Side-chain replacements in a minibinder for an Acinetobacter HNH endonuclease family protein

The target was an HNH endonuclease family protein from Acinetobacter, possibly a single domain of it. Its sequence was: GFKWYWEDKFINLVEDYMTKKHFYDSKTIKFILWQYENMLREKNRSGILLNKNLFNDYTIEHICPQNPEDTPHSEEFEKNYLHLAGNLALLTKSQNSQFSNKSFAIKQDLFKLTTLTSYSEIHSQNQWAEDEINSRHQKIMQFTQQYFDISAL

The starting design was a 70-residue minibinder with two helices: RRRRRRRRRRAAISRLYRRRIQIVPDYFESSDDDDGGSSSSSRRRMERVLYDVIEELFDRHFELFEEEEE

Folding the sequences together gives this model.
Amino acid sequence: GFKWYWEDKFINLVEDYMTKKHFYDSKTIKFILWQYENMLREKNRSGILLNKNLFNDYTIEHICPQNPEDTPHSEEFEKNYLHLAGNLALLTKSQNSQFSNKSFAIKQDLFKLTTLTSYSEIHSQNQWAEDEINSRHQKIMQFTQQYFDISAL
Amino acid sequence: RRRRRRRRRRAAISRLYRRRIQIVPDYFESSDDDDGGSSSSSRRRMERVLYDVIEELFDRHFELFEEEEE
């Protein structure tokens, strides 16, 4: 019989789902970023995994903020980049309070003060725009494929 | 040891949902009687079903994570 566009591309469907339905607020993106952090900690053989009992003490922060104080985002940036997993970071609720009153430049400096391994990918950048968001996004997508065993057939 | 078991359990979950996603288009092809709308109406319904299956996939992995002891 005739087959639908999506049936042979499971990974493409998952990636599409992750860019839609306000995925950026989901418990699932927090879980993915949590496991991404633990993957990086395991690669650093002296690293200690995050304490699972503290999972609910973490929240999600947009690295490039949703409501910038200076220049509003273009429609294209809001549509294609702002809410990608590559623009999201895992923060404690205490850190989130510190970040909520700060510009991106200040948030970058605050990331340097934390112990999460994944922050080195963020604070080492000279800027945080489309290319940086997309680069981090691809790393998170590759991790998601491996962790959930959802590689294309 | 525990990592291998967890990886196998995750893989088993993903295989089940991958199979479910592969058969969804067949259901919509066999029930080509929508309310006289275009193919866009049937496509939107199929997309909603596929996203619900994917959401359930993620929920099952999260439930496995919650059940695991440290």

The site was largely helical. It included the target's aromatic F10, Y17, F31, W34, F55 and F148, its aliphatic L13 and V14, and charged residues such as E42, K52 and D149. All structures were computed, and every effect on binding was a judgment drawn from a predicted interface, never a measurement. Each variant was compared with the working design, the best one found up to that point.

The first replacement was E66Y, late in the binder's second helix, where the glutamate's backbone hydrogen-bonded to target K52. Predicted binding was essentially unchanged. The tyrosine only grazed target K52 and F55, and the hydrogen bond was gone. Small gains and losses elsewhere may have balanced out, and the glutamate stayed.

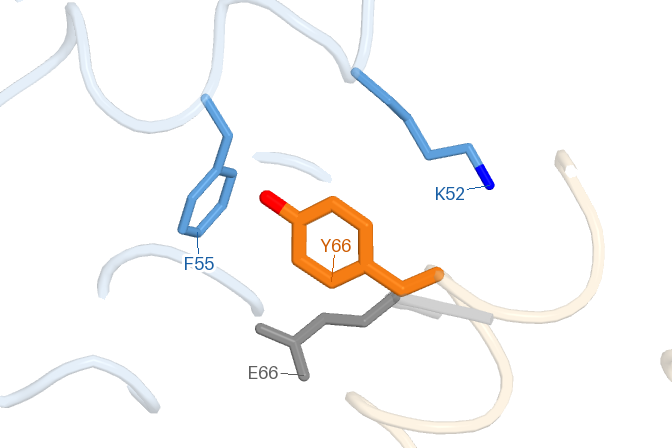
E66Y beside target K52 and F55, with the old side chain in gray, the new one in orange and the target's residues in blue. Dashes in these pictures mark polar contacts in a single prediction; the discussion ignores those that don't recur across predictions.

In the first helix, A11L replaced an alanine that rested against target D149. This was predicted to be tolerated, without benefit. Leucine met the same aspartate and nothing more, and a charged partner presumably had little use for the extra hydrocarbon.

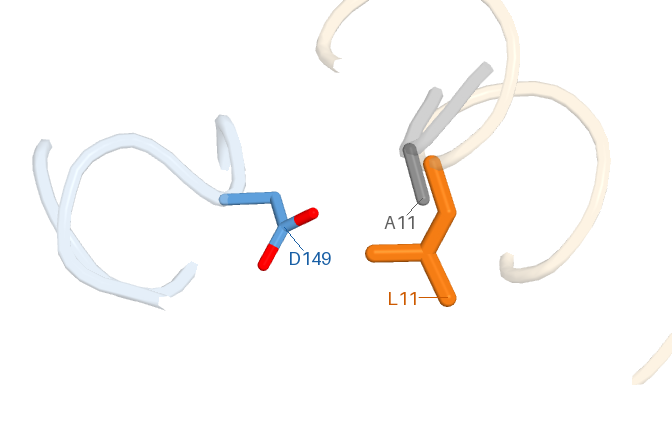
A11L next to target D149.

F65W altered a second-helix phenylalanine that lay against target F31, W34, K52 and F55, with a backbone hydrogen bond to K52. The modelled interface improved, and this variant became the working design. Tryptophan kept all those interactions, while binder I54 gained contact with target F10. The larger ring probably covered this aromatic patch more fully.

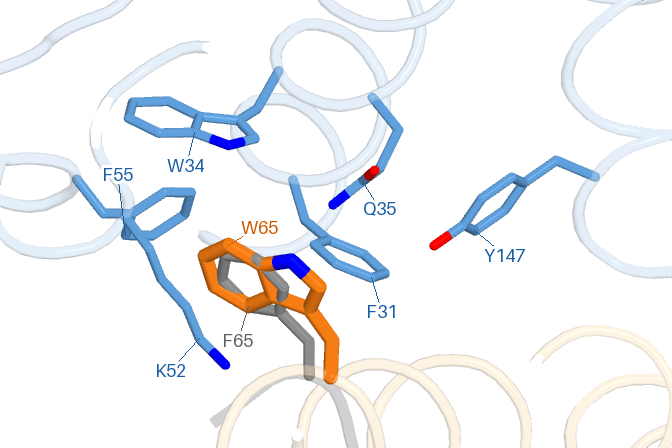
F65W among target F31, W34, Q35, K52, F55 and Y147.

At the binder's very end, E70D shortened a loop glutamate that had touched target K52 in the starting design. There was no appreciable change in predicted binding. Aspartate kept the charge but hardly reached the lysine, suggesting that this terminal contact mattered little.

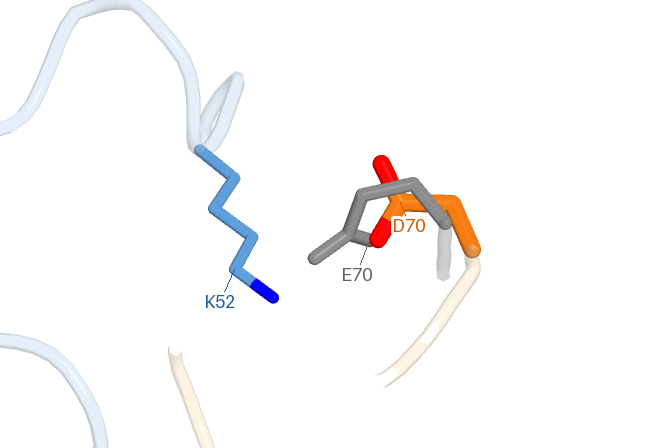
E70D near target K52.

Next came R18N, at a first-helix arginine that leaned on target F10 and L153. Predicted binding was reduced. Asparagine retained L153 but lost F10, and binder A11 parted from target D149. Arginine has a long hydrocarbon stem beneath its charge, and the shorter amide probably could not span the same hydrophobic surface.

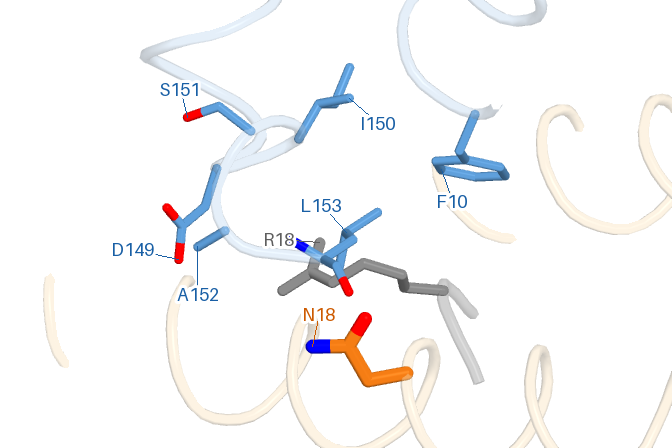
R18N with target F10 and the stretch from D149 to L153.

W65T returned to the binder tryptophan seated against target F31, W34, K52 and F55. The result was a large predicted loss. Threonine touched only F31, and the backbone hydrogen bond to K52 disappeared. Farther along the helix, binder I54 and L57 both let go of target F10, so the large ring may have helped to seat the whole helix.

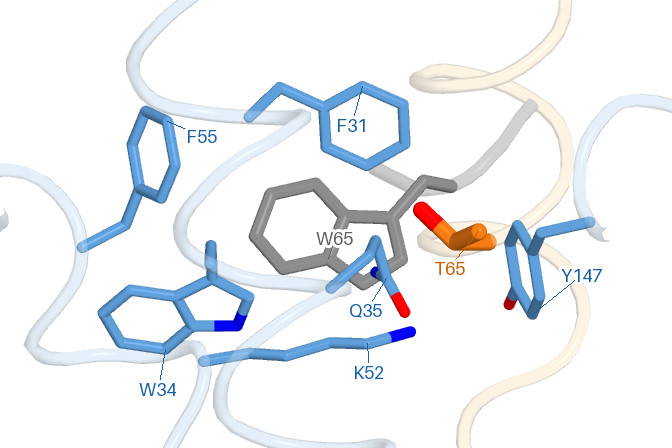
W65T amid target F31, W34, Q35, K52, F55 and Y147.

W65E put a negative charge in place of that same ring on the aromatic patch. The modelled interface deteriorated sharply. Glutamate touched target F31, kept the backbone bond to K52 and added a hydrogen bond to Y147, but it lost W34 and F55. Polar bonds apparently could not substitute for a broad aromatic surface, and W65 remained.

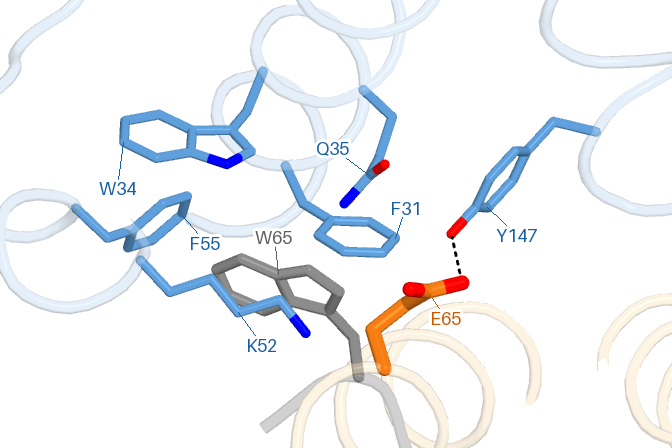
W65E surrounded by target F31, W34, Q35, K52, F55 and Y147.

In I21Y, tyrosine took the place of a first-helix isoleucine in contact with target F10. This was predicted to be damaging. Tyrosine still met F10, so the contacts alone did not explain the loss. A long, rigid ring may have fitted this spot less well than a compact aliphatic group.

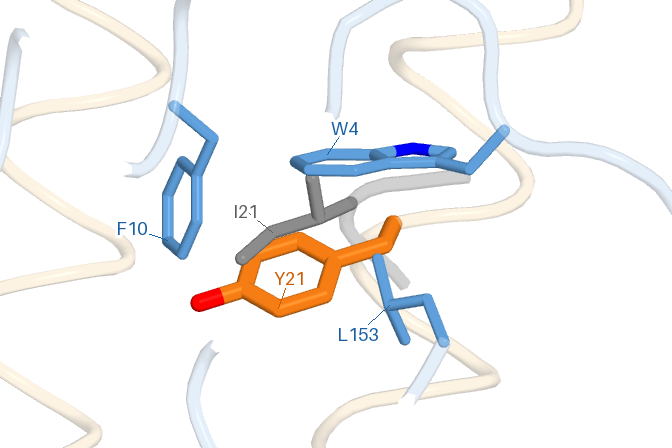
I21Y near target W4, F10 and L153, with the old binder laid onto the new pose.

E55V exchanged a second-helix glutamate that lay along target Y17. Predicted binding declined. Valine also touched Y17, while binder R18 traded its contact with target F10 for a hydrogen bond to the backbone of target A152. Valine is short, branched near the backbone and less comfortable in a helix, any of which might have disturbed the fit.

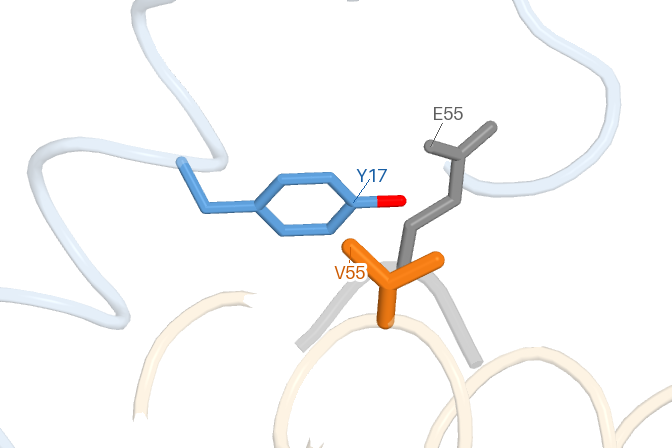
E55V against target Y17.

D26M concerned a first-helix aspartate with no consistent partner on the target. The modelled interface was neither better nor worse. Methionine found no lasting partner either, so the added hydrophobic surface probably had nothing to bury itself against.

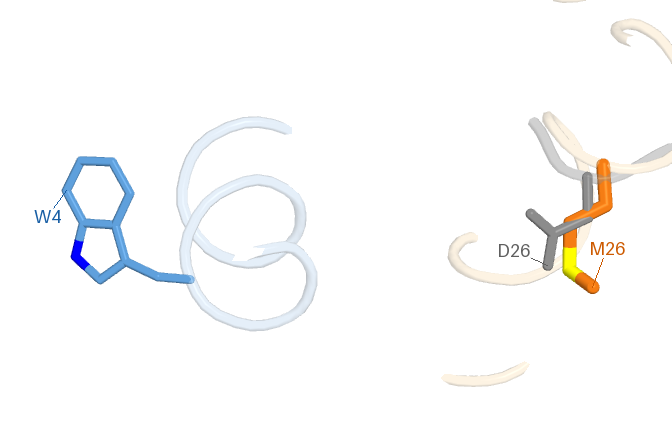
D26M with target W4.

At the end of the second helix, E67V replaced a glutamate that only brushed target K52. This was predicted to be neutral. Valine was just as marginal, suggesting that the charge here had contributed little.

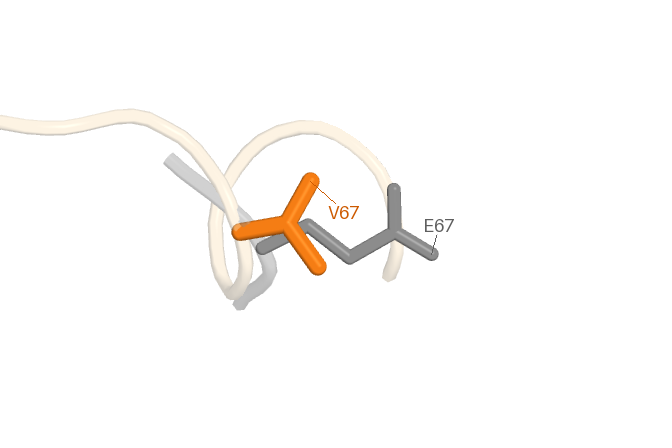
E67V, with no target residue close enough to be drawn.

P25L swapped a first-helix proline that touched target W6. Predicted binding stayed about level. Leucine left W6 and made only glancing contact with target K9, and binder I54 lost target F10. Leucine generally suits a helix better than proline, but no net benefit appeared, and proline was retained.

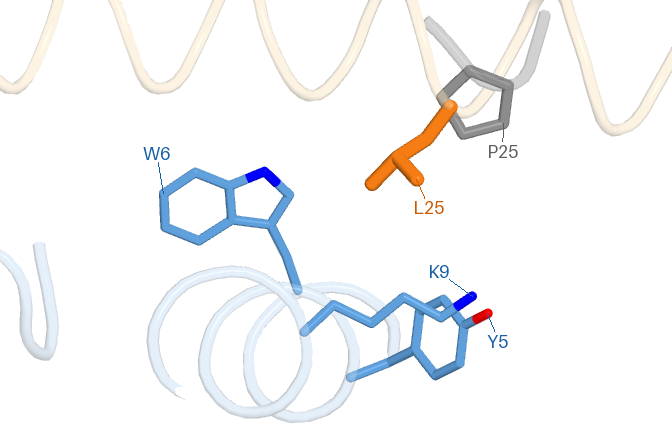
P25L near target Y5, W6 and K9.

F62L took the ring from a second-helix position that contacted target K27, F31 and F55. It brought a predicted loss. Leucine held K27 and F31 but no longer reached F55, and binder A11, R18 and F58 each lost a contact. New salt bridges, from binder R18 to target D149 and from binder E66 to target K27, did not compensate. The ring's reach across the aromatic patch seemed to matter more.

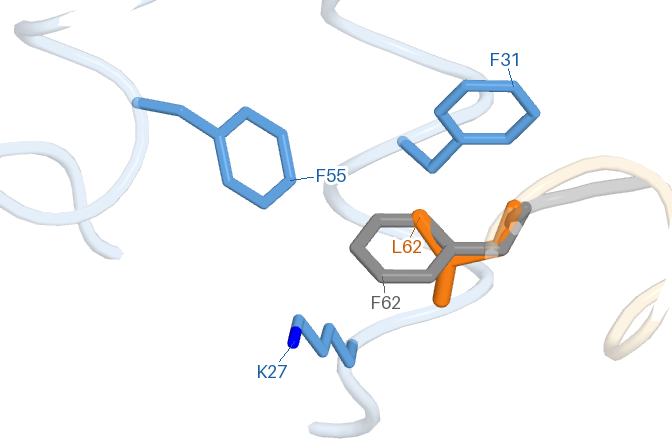
F62L among target K27, F31 and F55.

F58Y added a hydroxyl to a second-helix phenylalanine enclosed by target V14, Y17, T28, I32, T144 and F148. The modelled interface deteriorated. Tyrosine kept most of these neighbors but lost V14, and binder A11 separated from target D149. A hydroxyl needs both room and a hydrogen-bond partner, and this mostly nonpolar pocket probably accommodated it poorly.

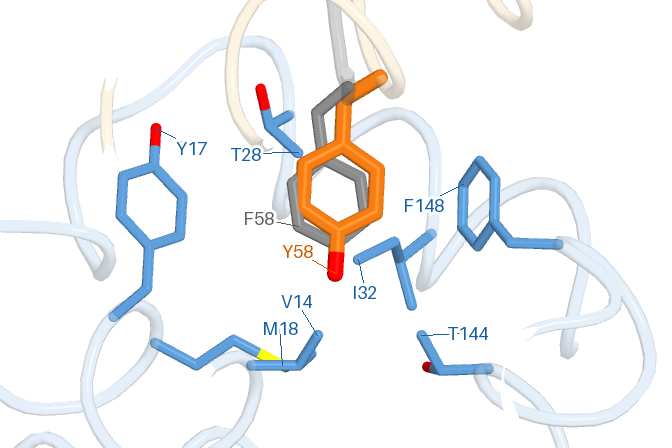
F58Y among target V14, Y17, M18, T28, I32, T144 and F148.

One residue earlier, L57M changed a binder leucine that rested on target F10. This was predicted to be advantageous, and it joined F65W in the working design. Methionine had the same partner, so the contacts did not reveal why. Its longer, unbranched and more flexible side chain may have settled more closely against the ring.

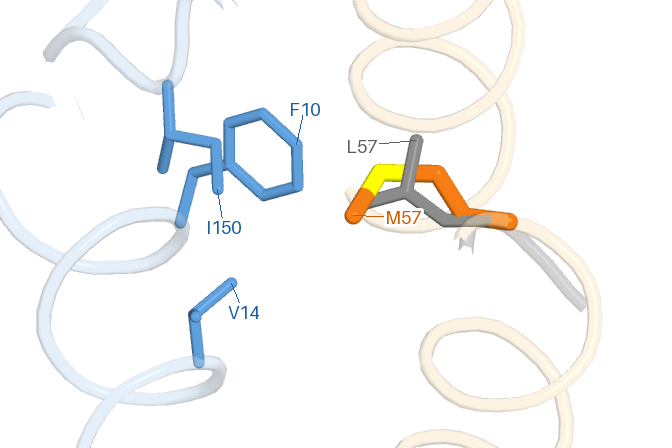
L57M beside target F10, V14 and I150.

Near the start of the first helix, R3K replaced an arginine that formed a salt bridge with target E42. The replacement was predicted to be tolerated, though it was not carried forward. Lysine formed the same bridge, so either positive side chain appeared to serve.

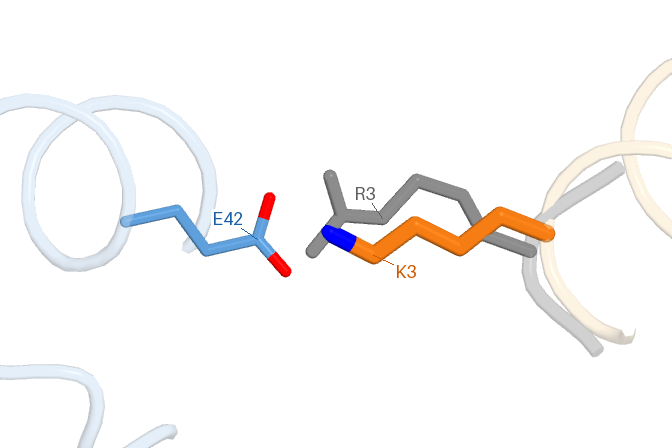
R3K opposite target E42.

A11S gave a hydroxyl to the binder alanine beside target D149. Predicted binding was effectively unchanged. Serine kept the contact and hydrogen-bonded to the aspartate, and binder Y51 gained a hydrogen bond to target K20, while binder R18 lost one to the backbone of target S151. Such bonds compete with water and may have added little overall. Alanine stayed.

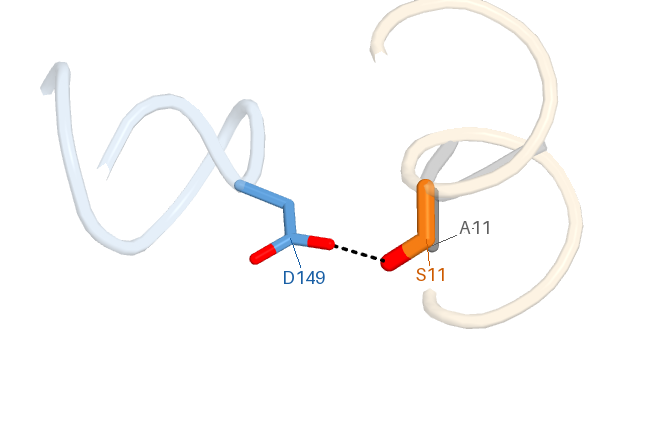
A11S next to target D149.

E55K reversed the charge of the binder glutamate lying along target Y17. It gave no clear predicted gain or loss and was not adopted. Lysine kept the Y17 contact, while binder Y51 gained a hydrogen bond to target D16 and binder R18 lost its bond to the backbone of target S151. Taken with E55V, this suggested that a long, helix-friendly side chain mattered more here than the sign of its charge.

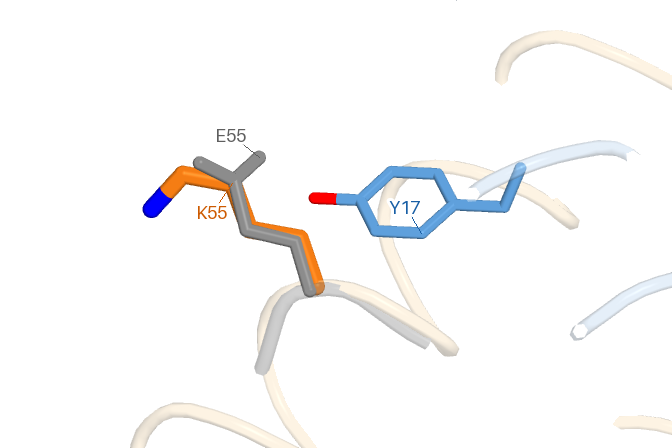
E55K against target Y17.

M57A trimmed the binder methionine on target F10 to a methyl group. This was predicted to be severely damaging. Alanine had no stable contact with the target, and the binder shifted. Binder A11, S14 and R18 lost their interactions with target D149, F148 and F10, respectively, and new contacts elsewhere did not make up for them. Across leucine, methionine and alanine, the likely lesson was that position 57 needed enough hydrophobic reach to meet F10 and hold the binder in place.

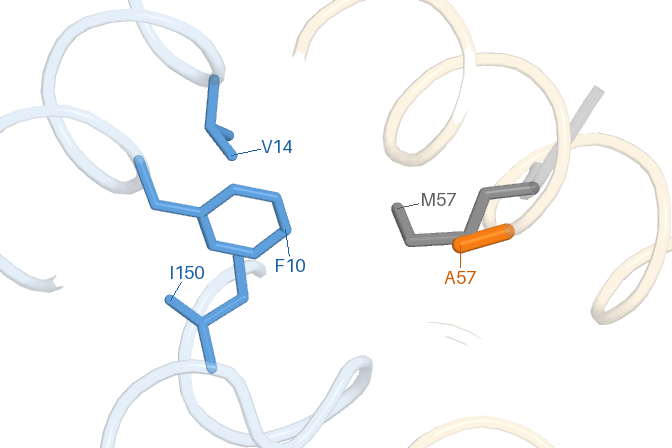
M57A beside target F10, V14 and I150.

The best design overall was L57M/F65W. Its modelled interface was confidently predicted and much improved over the start, and its sequence was: RRRRRRRRRRAAISRLYRRRIQIVPDYFESSDDDDGGSSSSSRRRMERVLYDVIEEMFDRHFELWEEEEE

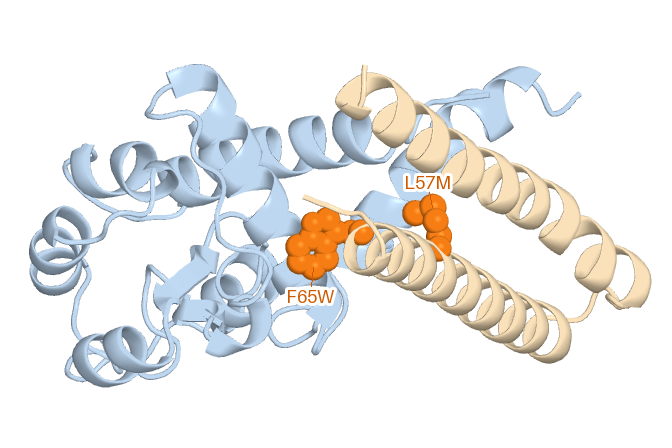
The whole final complex, with the target in pale blue, the binder in pale orange and the side chains that differ from the start as orange spheres.

The predictions favored a binder whose second helix laid well-fitted hydrophobic side chains along the target. They preferred methionine at binder position 57 against target F10, phenylalanine at 58 in the pocket lined by target V14, I32 and F148, phenylalanine at 62 reaching target F31 and F55, and tryptophan at 65 covering target F31, W34, K52 and F55. Binder L50, Y51 and I54 continued this surface over target L13 and its neighbors, although they were never varied.

On the binder's first helix, the predictions favored the long arginine at 18 and the compact isoleucine at 21, both meeting target F10. At binder position 55, a long side chain of either charge suited target Y17, and either arginine or lysine at binder position 3 paired with target E42. Binder positions 11, 25, 26, 66, 67 and 70 accepted the replacements tried but showed no predicted gain.

Above all, the predictions argued against shrinking binder position 57 to alanine or giving 65 a small or charged side chain. They also disfavored a hydroxyl on the ring at 58, leucine at 62, asparagine at 18, tyrosine at 21 and valine at 55. Where hydrophobic contact was lost, new hydrogen bonds and salt bridges did not restore predicted binding.